Scientist: The target is a DUF1579 family protein from an unclassified Chamaesiphon, possibly just one domain of it.

Target sequence: MSRKATVTKPQTLQPPLTPSAELQLLNVFVGKWPTQGLSYGSGQSKENPYDSPVRWIGAETYEWLPGGFFLVRHFNGQIGDLPMSGIETIGYDAVSQTYSSQIFDNYGRIHLGQRTIRDGVWSSSIGTEYRTTYTFRNDGNNLATHWEWLDGDDWSVLTDSEGTKVN

Starting minibinder: MTAEEILESMLEAFENADQEEMAEVIFDYIMLIIEEYLNGEITLEETNELMRVLTEAYEELLEALKS

The predicted pose of the binder on its target:
């Protein structure tokens, strides 16, 4: 999606923008996070959504791009025998009041996502078929992540993981 | 690095790290192992073996943090 600006006079220099307060709320993610957990997507059924789990193990960083307008997540990990790697960029669009993201992975895929915060609780979505809830514990030093996917009309668990923030 | 070199250095790092340092050691080796695989330096089978070792170390860390 592109937005066209109305320009009556070329302006290559404007007062410097500063990151909005909404971007500062993303600071809870900043850091280095080893993560581990269980993934169910390969073997589950609607009758047995927790059946046949495989191990997730991973490592993620969240760092601000210089300027403070974009938070960048870098992830490396493995679901069972399937290595995963990629980046996610997260920004804030004040017009739509959304935290928009793009995810690029080692299989050449591009995913469009969103992060939202409501009542102090962060969640995310990718398209209309995946969503995530984040639970921070231990003064923000532990992060539990609950991934779900839309299987027909029902949301089913995909991955439960937990991360421990590195100092 | 070869898989054998990674394993040896990882086991040494596990021996030398205290509980507070262990999370970073685990983080660093997950990053390294996946990068080495994606760069074609180790095979998928070697990656699986190294990740199994890391998984055990991580489970031990999490158990220690409960006490």
């Amino acid at each position: 999606m592109s937005r066209k600006a109305t320009v009556t006079k070329p302006q290559t220099l404007q007062p410097p923008l500063t990151p909005s307060a909404e971007l500062q709320l993303l600071n809870v993610f900043v850091g280095k996070w080893p993560t581990q957990g269980l993934s169910y997507g390969s073997g589950q059924s609607k009758e047995n959504p927790y059946d046949s789990p495989v191990r997730w193990i991973g490592a993620e960083t969240y760092e601000w791009l210089p300027g403070g307008f974009f938070l960048v997540r870098h992830f490396n990990g493995q679901i069972g025998d399937l290595p995963m790697s990629g980046i996610e960029t997260i920004g804030y669009d004040a017009v739509s009041q959304t935290y928009s993201s793009q995810i690029f992975d080692n299989y050449g895929r591009i995913h469009l996502g969103q992060r939202t915060i409501r009542d102090g609780v962060w969640s995310s979505s990718i398209g209309t078929e995946y969503r995530t809830t984040y639970t921070f514990r231990n003064d923000g030093n532990n992060l539990a992540t609950h991934w779900e996917w839309l299987d027909g009309d029902d949301w089913s668990v995909l991955t439960d993981s937990e991360g421990t923030k590195v100092n | 690095m070869t898989a054998e070199e990674i394993l040896e250095s990882m086991l040494e790092a596990f021996e030398n790290a205290d509980q507070e340092e262990m999370a970073e050691v685990i983080f660093d080796y997950i990053m390294l192992i996946i990068e080495e695989y994606l760069n074609g330096e180790i095979t998928l089978e070697e990656t699986n073996e190294l990740m199994r070792v890391l998984t055990e170390a991580y489970e031990e860390l999490l158990e220690a943090l409960k006490s």

Colleague: All structures and binding effects here are model predictions, so experiments might show something different.

Scientist: What does Ile30→Asn do to the binder?

Colleague: It is predicted to be severely damaging. Ile30, on the binder's second helix, rests against the target's strand residues Ile57, Gly58 and Ala59. With Asn, no reliable binding arrangement emerges. That surface probably needs nonpolar cover, which a small amide supplies poorly.

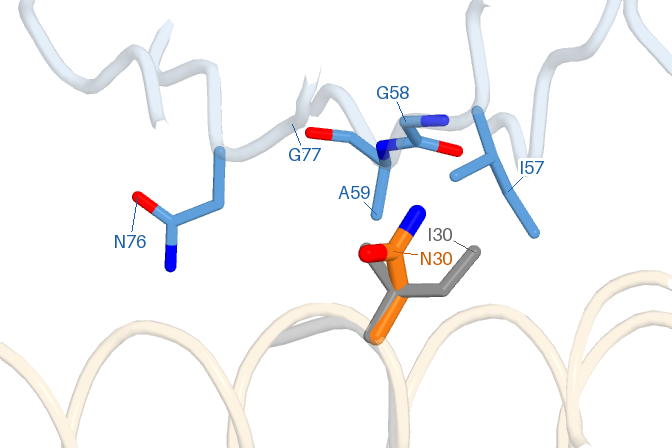
Ile30→Asn overlaid on the earlier pose near Ile57, Gly58 and Ala59, with the old side chain gray, the new one orange and target residues blue. Here and below, any dashes link polar atoms that lie close in one sampled model; the text goes by what most predictions agree on, which may be fewer bonds.

Scientist: And Ile30→Val with Tyr58→His and Leu65→Ile?

Colleague: That variant ranks far lower. Val30 keeps the same three partners. Tyr58, on the third helix, hydrogen-bonds to the backbone of target Pro34 and Thr35 and lies against both, plus Gln36 and Ile57; His keeps only Gln36. Position 65 loses a faint touch on target Thr164, while binder Ile26 settles against target Pro34. I suspect the missing tyrosine, though no edit is isolated.

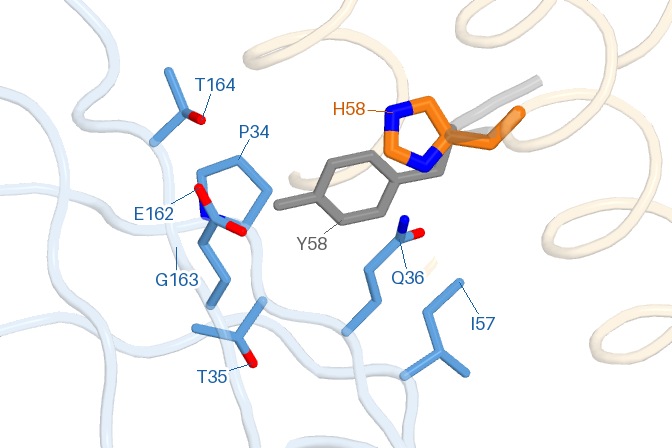
Tyr58→His beside target Pro34, Thr35, Gln36 and Ile57.

Scientist: How about Glu35→Met, Leu38→Val and Asn48→Gln together?

Colleague: The calculation strongly disfavors them and leaves the binder's placement uncertain. In the incumbent, still the starting design, Glu35 grazes target Asn76, Leu38 meets target Asn106, and Asn48 hydrogen-bonds to target Gln78 and Asp81. Val shortens one reach and Gln pushes an amide farther out, so either might spoil the fit.

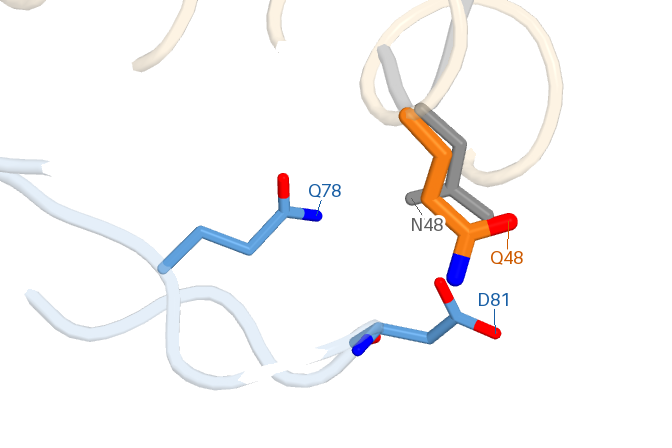
Asn48→Gln overlaid on the earlier pose, with target Gln78 and Asp81.

Scientist: Suppose Glu35→Met comes with Ile30→Glu and Tyr58→Asn instead.

Colleague: Predicted binding is much weaker, with no dependable model of the complex. Glu30 would bring charge to the nonpolar patch around target Ile57, and Asn58 lacks the ring and reach that tyrosine uses at target Pro34 and Thr35. Both are plausible causes.

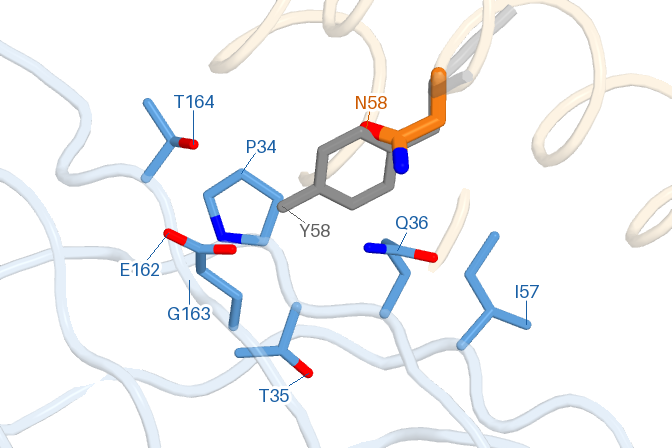
Tyr58→Asn overlaid on the earlier pose near target Pro34, Thr35 and Gln36.

Scientist: What happens with Ile26→Val, Phe27→Tyr and Thr55→Ile?

Colleague: They rank far below the incumbent. Phe27 spans target Lys32, Trp33, Pro34, Ala59, Glu60 and Thr61. Tyr hydrogen-bonds to Thr61 but loses Trp33 and Glu60, and binder Asn48 drops its hydrogen bond to target Asp81. There are gains: Val26 sits against target Pro34, and binder Leu54 and Ile55 reach target Ile57. These apparently don't compensate, but the blame can't be divided.

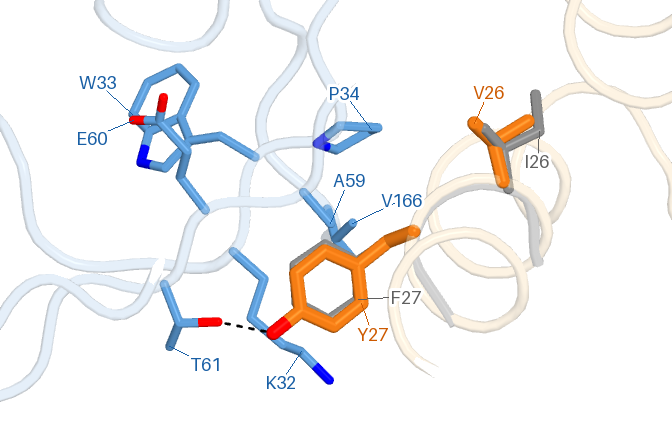
Phe27→Tyr and Ile26→Val near target Lys32, Pro34, Ala59 and Thr61.

Scientist: And Met31→Glu alone?

Colleague: It is predicted to be advantageous and becomes the incumbent. Met31, on the second helix, lies against target Ala59 and Asn76, with a backbone hydrogen bond to the latter. Glu only brushes them, but binder Asp28 gains a salt bridge to target Lys32. The benefit may be indirect, since position 31's own contacts don't explain it.

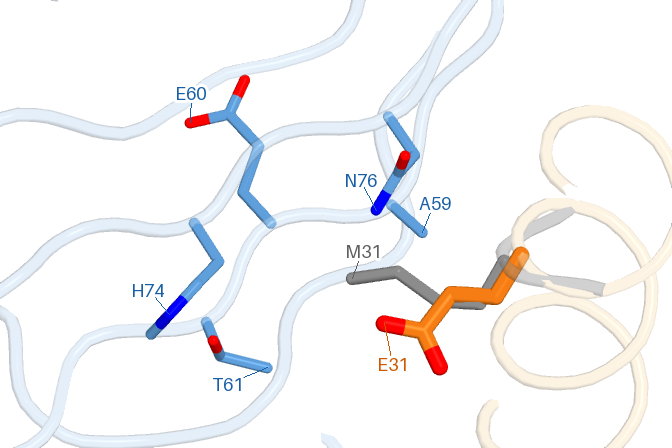
Met31→Glu beside target Ala59 and Asn76.

Scientist: With Glu31 in place, what does Leu44→Met do?

Colleague: Predicted binding becomes much weaker. Leu44, on the third helix, leans on target Pro83, whereas Met finds no lasting partner. Leucine's compact branch may suit the proline ring better than a flexible chain.

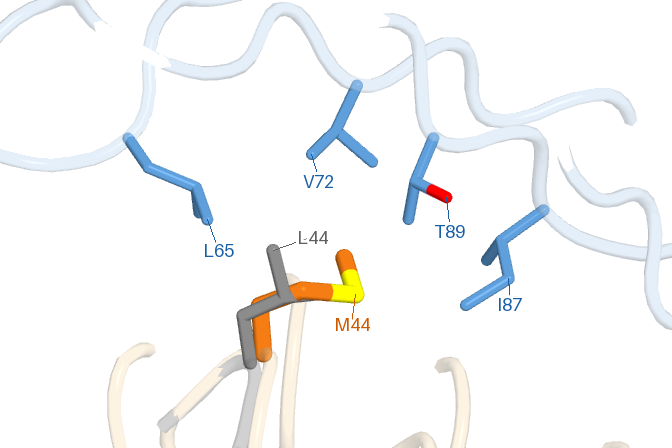
Leu44→Met with the old binder overlaid on the new pose, near target Leu65, Val72, Ile87 and Thr89.

Scientist: What about Glu24→Ser?

Colleague: It is heavily disfavored by the calculation, and the binder has no convincing placement. Glu24, on the second helix, forms a salt bridge with target Lys32 and rests against Val166 in a target loop. Ser is probably too short to reach either.

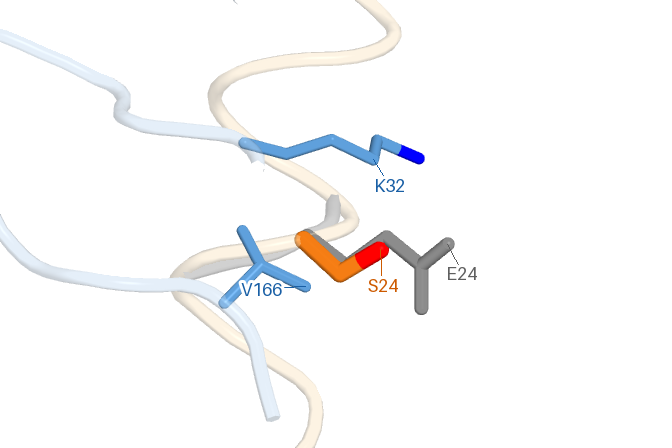
Glu24→Ser overlaid on the earlier pose, with target Lys32 and Val166.

Scientist: And Glu24→Phe together with Ala23→Val and Met51→Ser?

Colleague: This variant ranks much lower, with no trustworthy binding arrangement. Phe puts a rigid ring where Glu meets target Lys32. Val adds bulk where Ala23 skims target Pro34, Thr164 and Val166, and Ser removes most of the side chain that Met51 lays on target Ile57. Any could contribute.

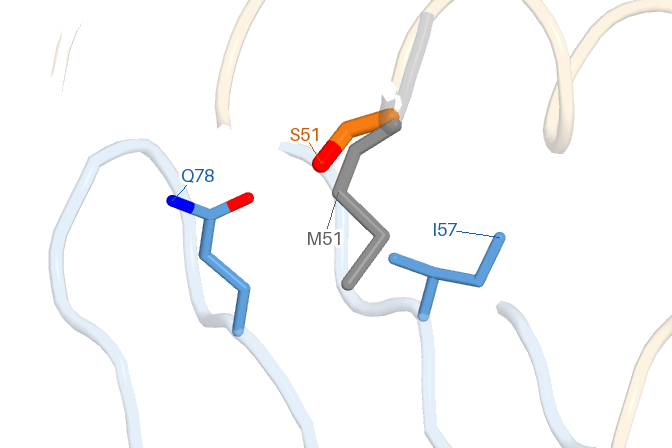
Met51→Ser overlaid on the earlier pose near target Ile57 and Gln78.

Scientist: How does Glu24→Trp fare by itself?

Colleague: It is predicted to be very damaging, and the complex is unresolved. Trp offers plenty of surface for target Val166 but cannot pair with the charge of Lys32, and its broad ring may not fit where a slender chain does.

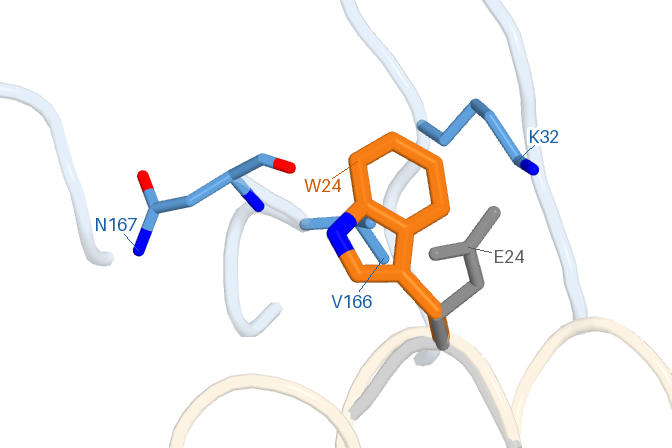
Glu24→Trp overlaid on the earlier pose near target Lys32, Val166 and Asn167.

Scientist: What about Asn48→Tyr?

Colleague: The calculation strongly disfavors it and finds no secure placement. Asn48's short amide hydrogen-bonds to target Gln78 and Asp81. Tyrosine can form such bonds too, but its hydroxyl sits much farther out, so spacing probably matters here.

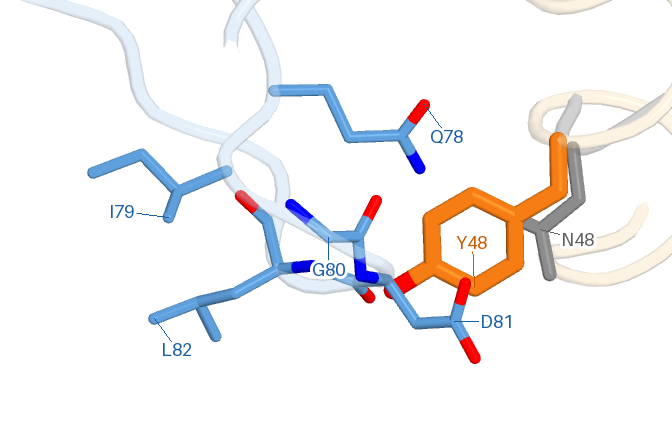
Asn48→Tyr overlaid on the earlier pose near target Gln78 and Asp81.

Scientist: And Ile30→Asn combined with Leu44→Asp and Met51→Ile?

Colleague: Predicted binding is far weaker, without a credible docked structure. Asn30 is already damaging alone in the starting design. Asp44 would also replace the nonpolar contact on target Pro83 with a charge, and Ile51 would reshape the contact on target Ile57, but their separate effects are unknown.

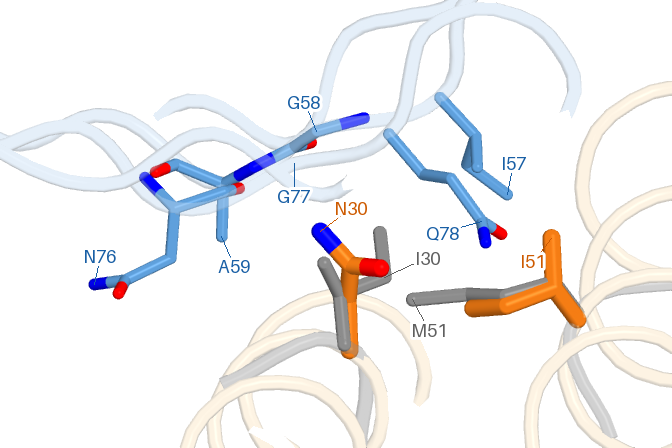
Ile30→Asn and Met51→Ile overlaid on the earlier pose near target Ile57, Gly58, Ala59 and Gln78.

Scientist: What does Thr55→Met do?

Colleague: It ranks far lower, and the binding arrangement is uncertain. The binder's Thr55 tucks against the target's Arg55. Both this variant and the one containing Ile55 put something larger and less polar there, so a small polar residue may fit best.

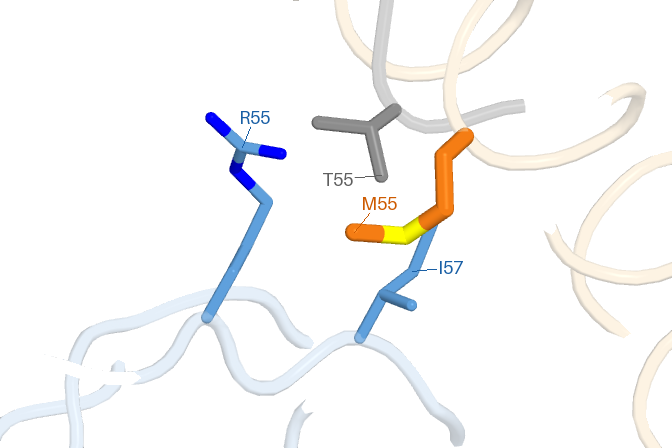
Thr55→Met beside target Arg55 and Ile57.

Scientist: How about Ile34→Met, Leu38→Tyr and Arg52→Asp?

Colleague: The trio is favored by the calculation and becomes the incumbent. Met34 keeps isoleucine's contacts with target Asn76 and Gly77 and extends to Pro83. Leu38 only skims target Ser85 and Asn106, whereas Tyr hydrogen-bonds to both. Arg52 has no steady partner, but Asp forms a salt bridge with target Arg55, replacing a like charge with an opposite one.

Elsewhere, binder Ala23, Ile26 and Glu31 settle against target Thr164, Pro34 and Ala59 respectively, while binder Asp28 and Glu59 lose their salt bridges. Each edit makes chemical sense, but none can be credited alone.

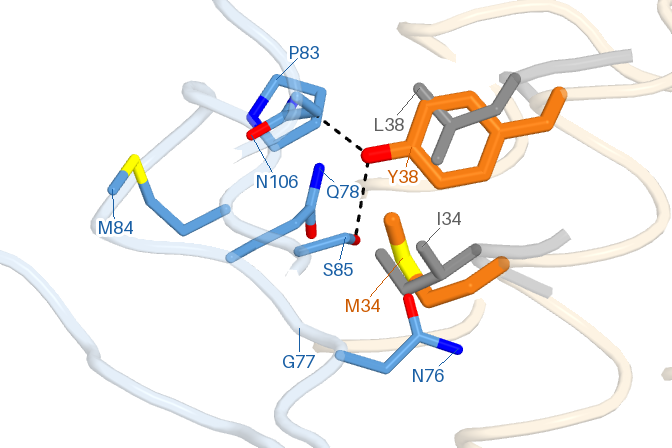
Ile34→Met and Leu38→Tyr near target Asn76, Gly77, Pro83, Ser85 and Asn106.

Scientist: On that background, what about Tyr37→Phe?

Colleague: It is predicted to be tolerated, ranking about level, so the incumbent keeps Tyr. Both rings rest on target Pro83, which suggests the hydroxyl adds little.

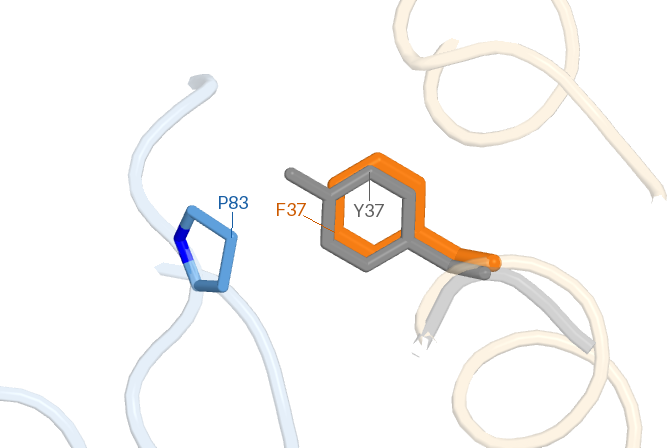
Tyr37→Phe beside target Pro83.

Scientist: And Ile30→Lys?

Colleague: Predicted binding is much weaker, with no reliable placement. Lys would bring a charge onto target Ile57, Gly58 and Ala59. Together with the Asn and Glu variants, this suggests the patch disfavors polar groups, whatever their charge.

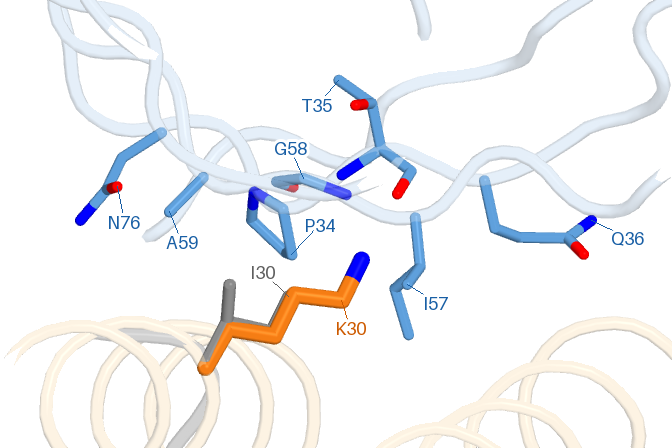
Ile30→Lys overlaid on the earlier pose near target Ile57, Gly58 and Ala59.

Scientist: What does Glu24→Met do?

Colleague: Predicted binding is essentially unchanged, and Glu stays. Met gives up the salt bridge to target Lys32 but still rests on Val166, so the charge seems dispensable here. A long, flexible chain may be what Ser, Phe and Trp lack, although those variants come from an earlier incumbent.

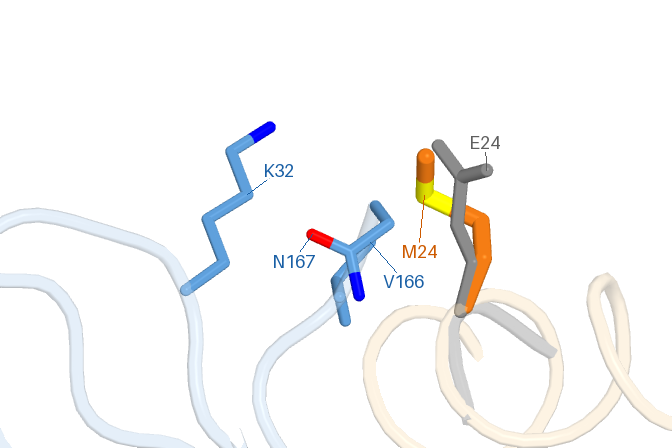
Glu24→Met near target Lys32 and Val166.

Scientist: Which design is best overall?

Colleague: The one carrying Met31→Glu, Ile34→Met, Leu38→Tyr and Arg52→Asp. It ranks far above the start, with a confidently predicted interface in which Glu31 also hydrogen-bonds to target Asn76.

Final minibinder: MTAEEILESMLEAFENADQEEMAEVIFDYIELIMEEYYNGEITLEETNELMDVLTEAYEELLEALKS

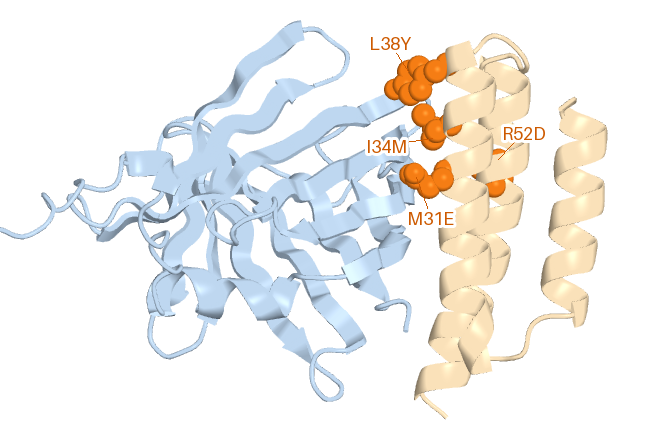
The final complex, with the target pale blue, the binder pale orange and side chains that differ from the start as orange spheres.

Scientist: So what does this target want from a binder?

Colleague: The predictions favor a nonpolar center on the target's strands: binder Phe27 across the Lys32 and Ala59 region, Ile30 over Ile57 through Ala59, and Met51 on Ile57. Binder Tyr58 adds a ring against target Pro34 and hydrogen bonds to Pro34 and Thr164. Target Pro83 suits Met34 and either Tyr or Phe at binder position 37, and Leu is preferred over Met at 44.

Around that center, they favor well-spaced polar partners: binder Glu31 for target Asn76, Asn48 for Gln78 and Asp81, and, as part of a combined change, Tyr38 for Ser85 and Asn106 and Asp52 for Arg55. Binder position 24 takes a long, flexible Glu or Met against target Val166.

They argue against polar or charged residues at binder position 30, tiny or aromatic ones at 24, and larger ones at 48 or 55. Variants that replace Phe27 or Tyr58 also rank far lower, though always with other edits alongside.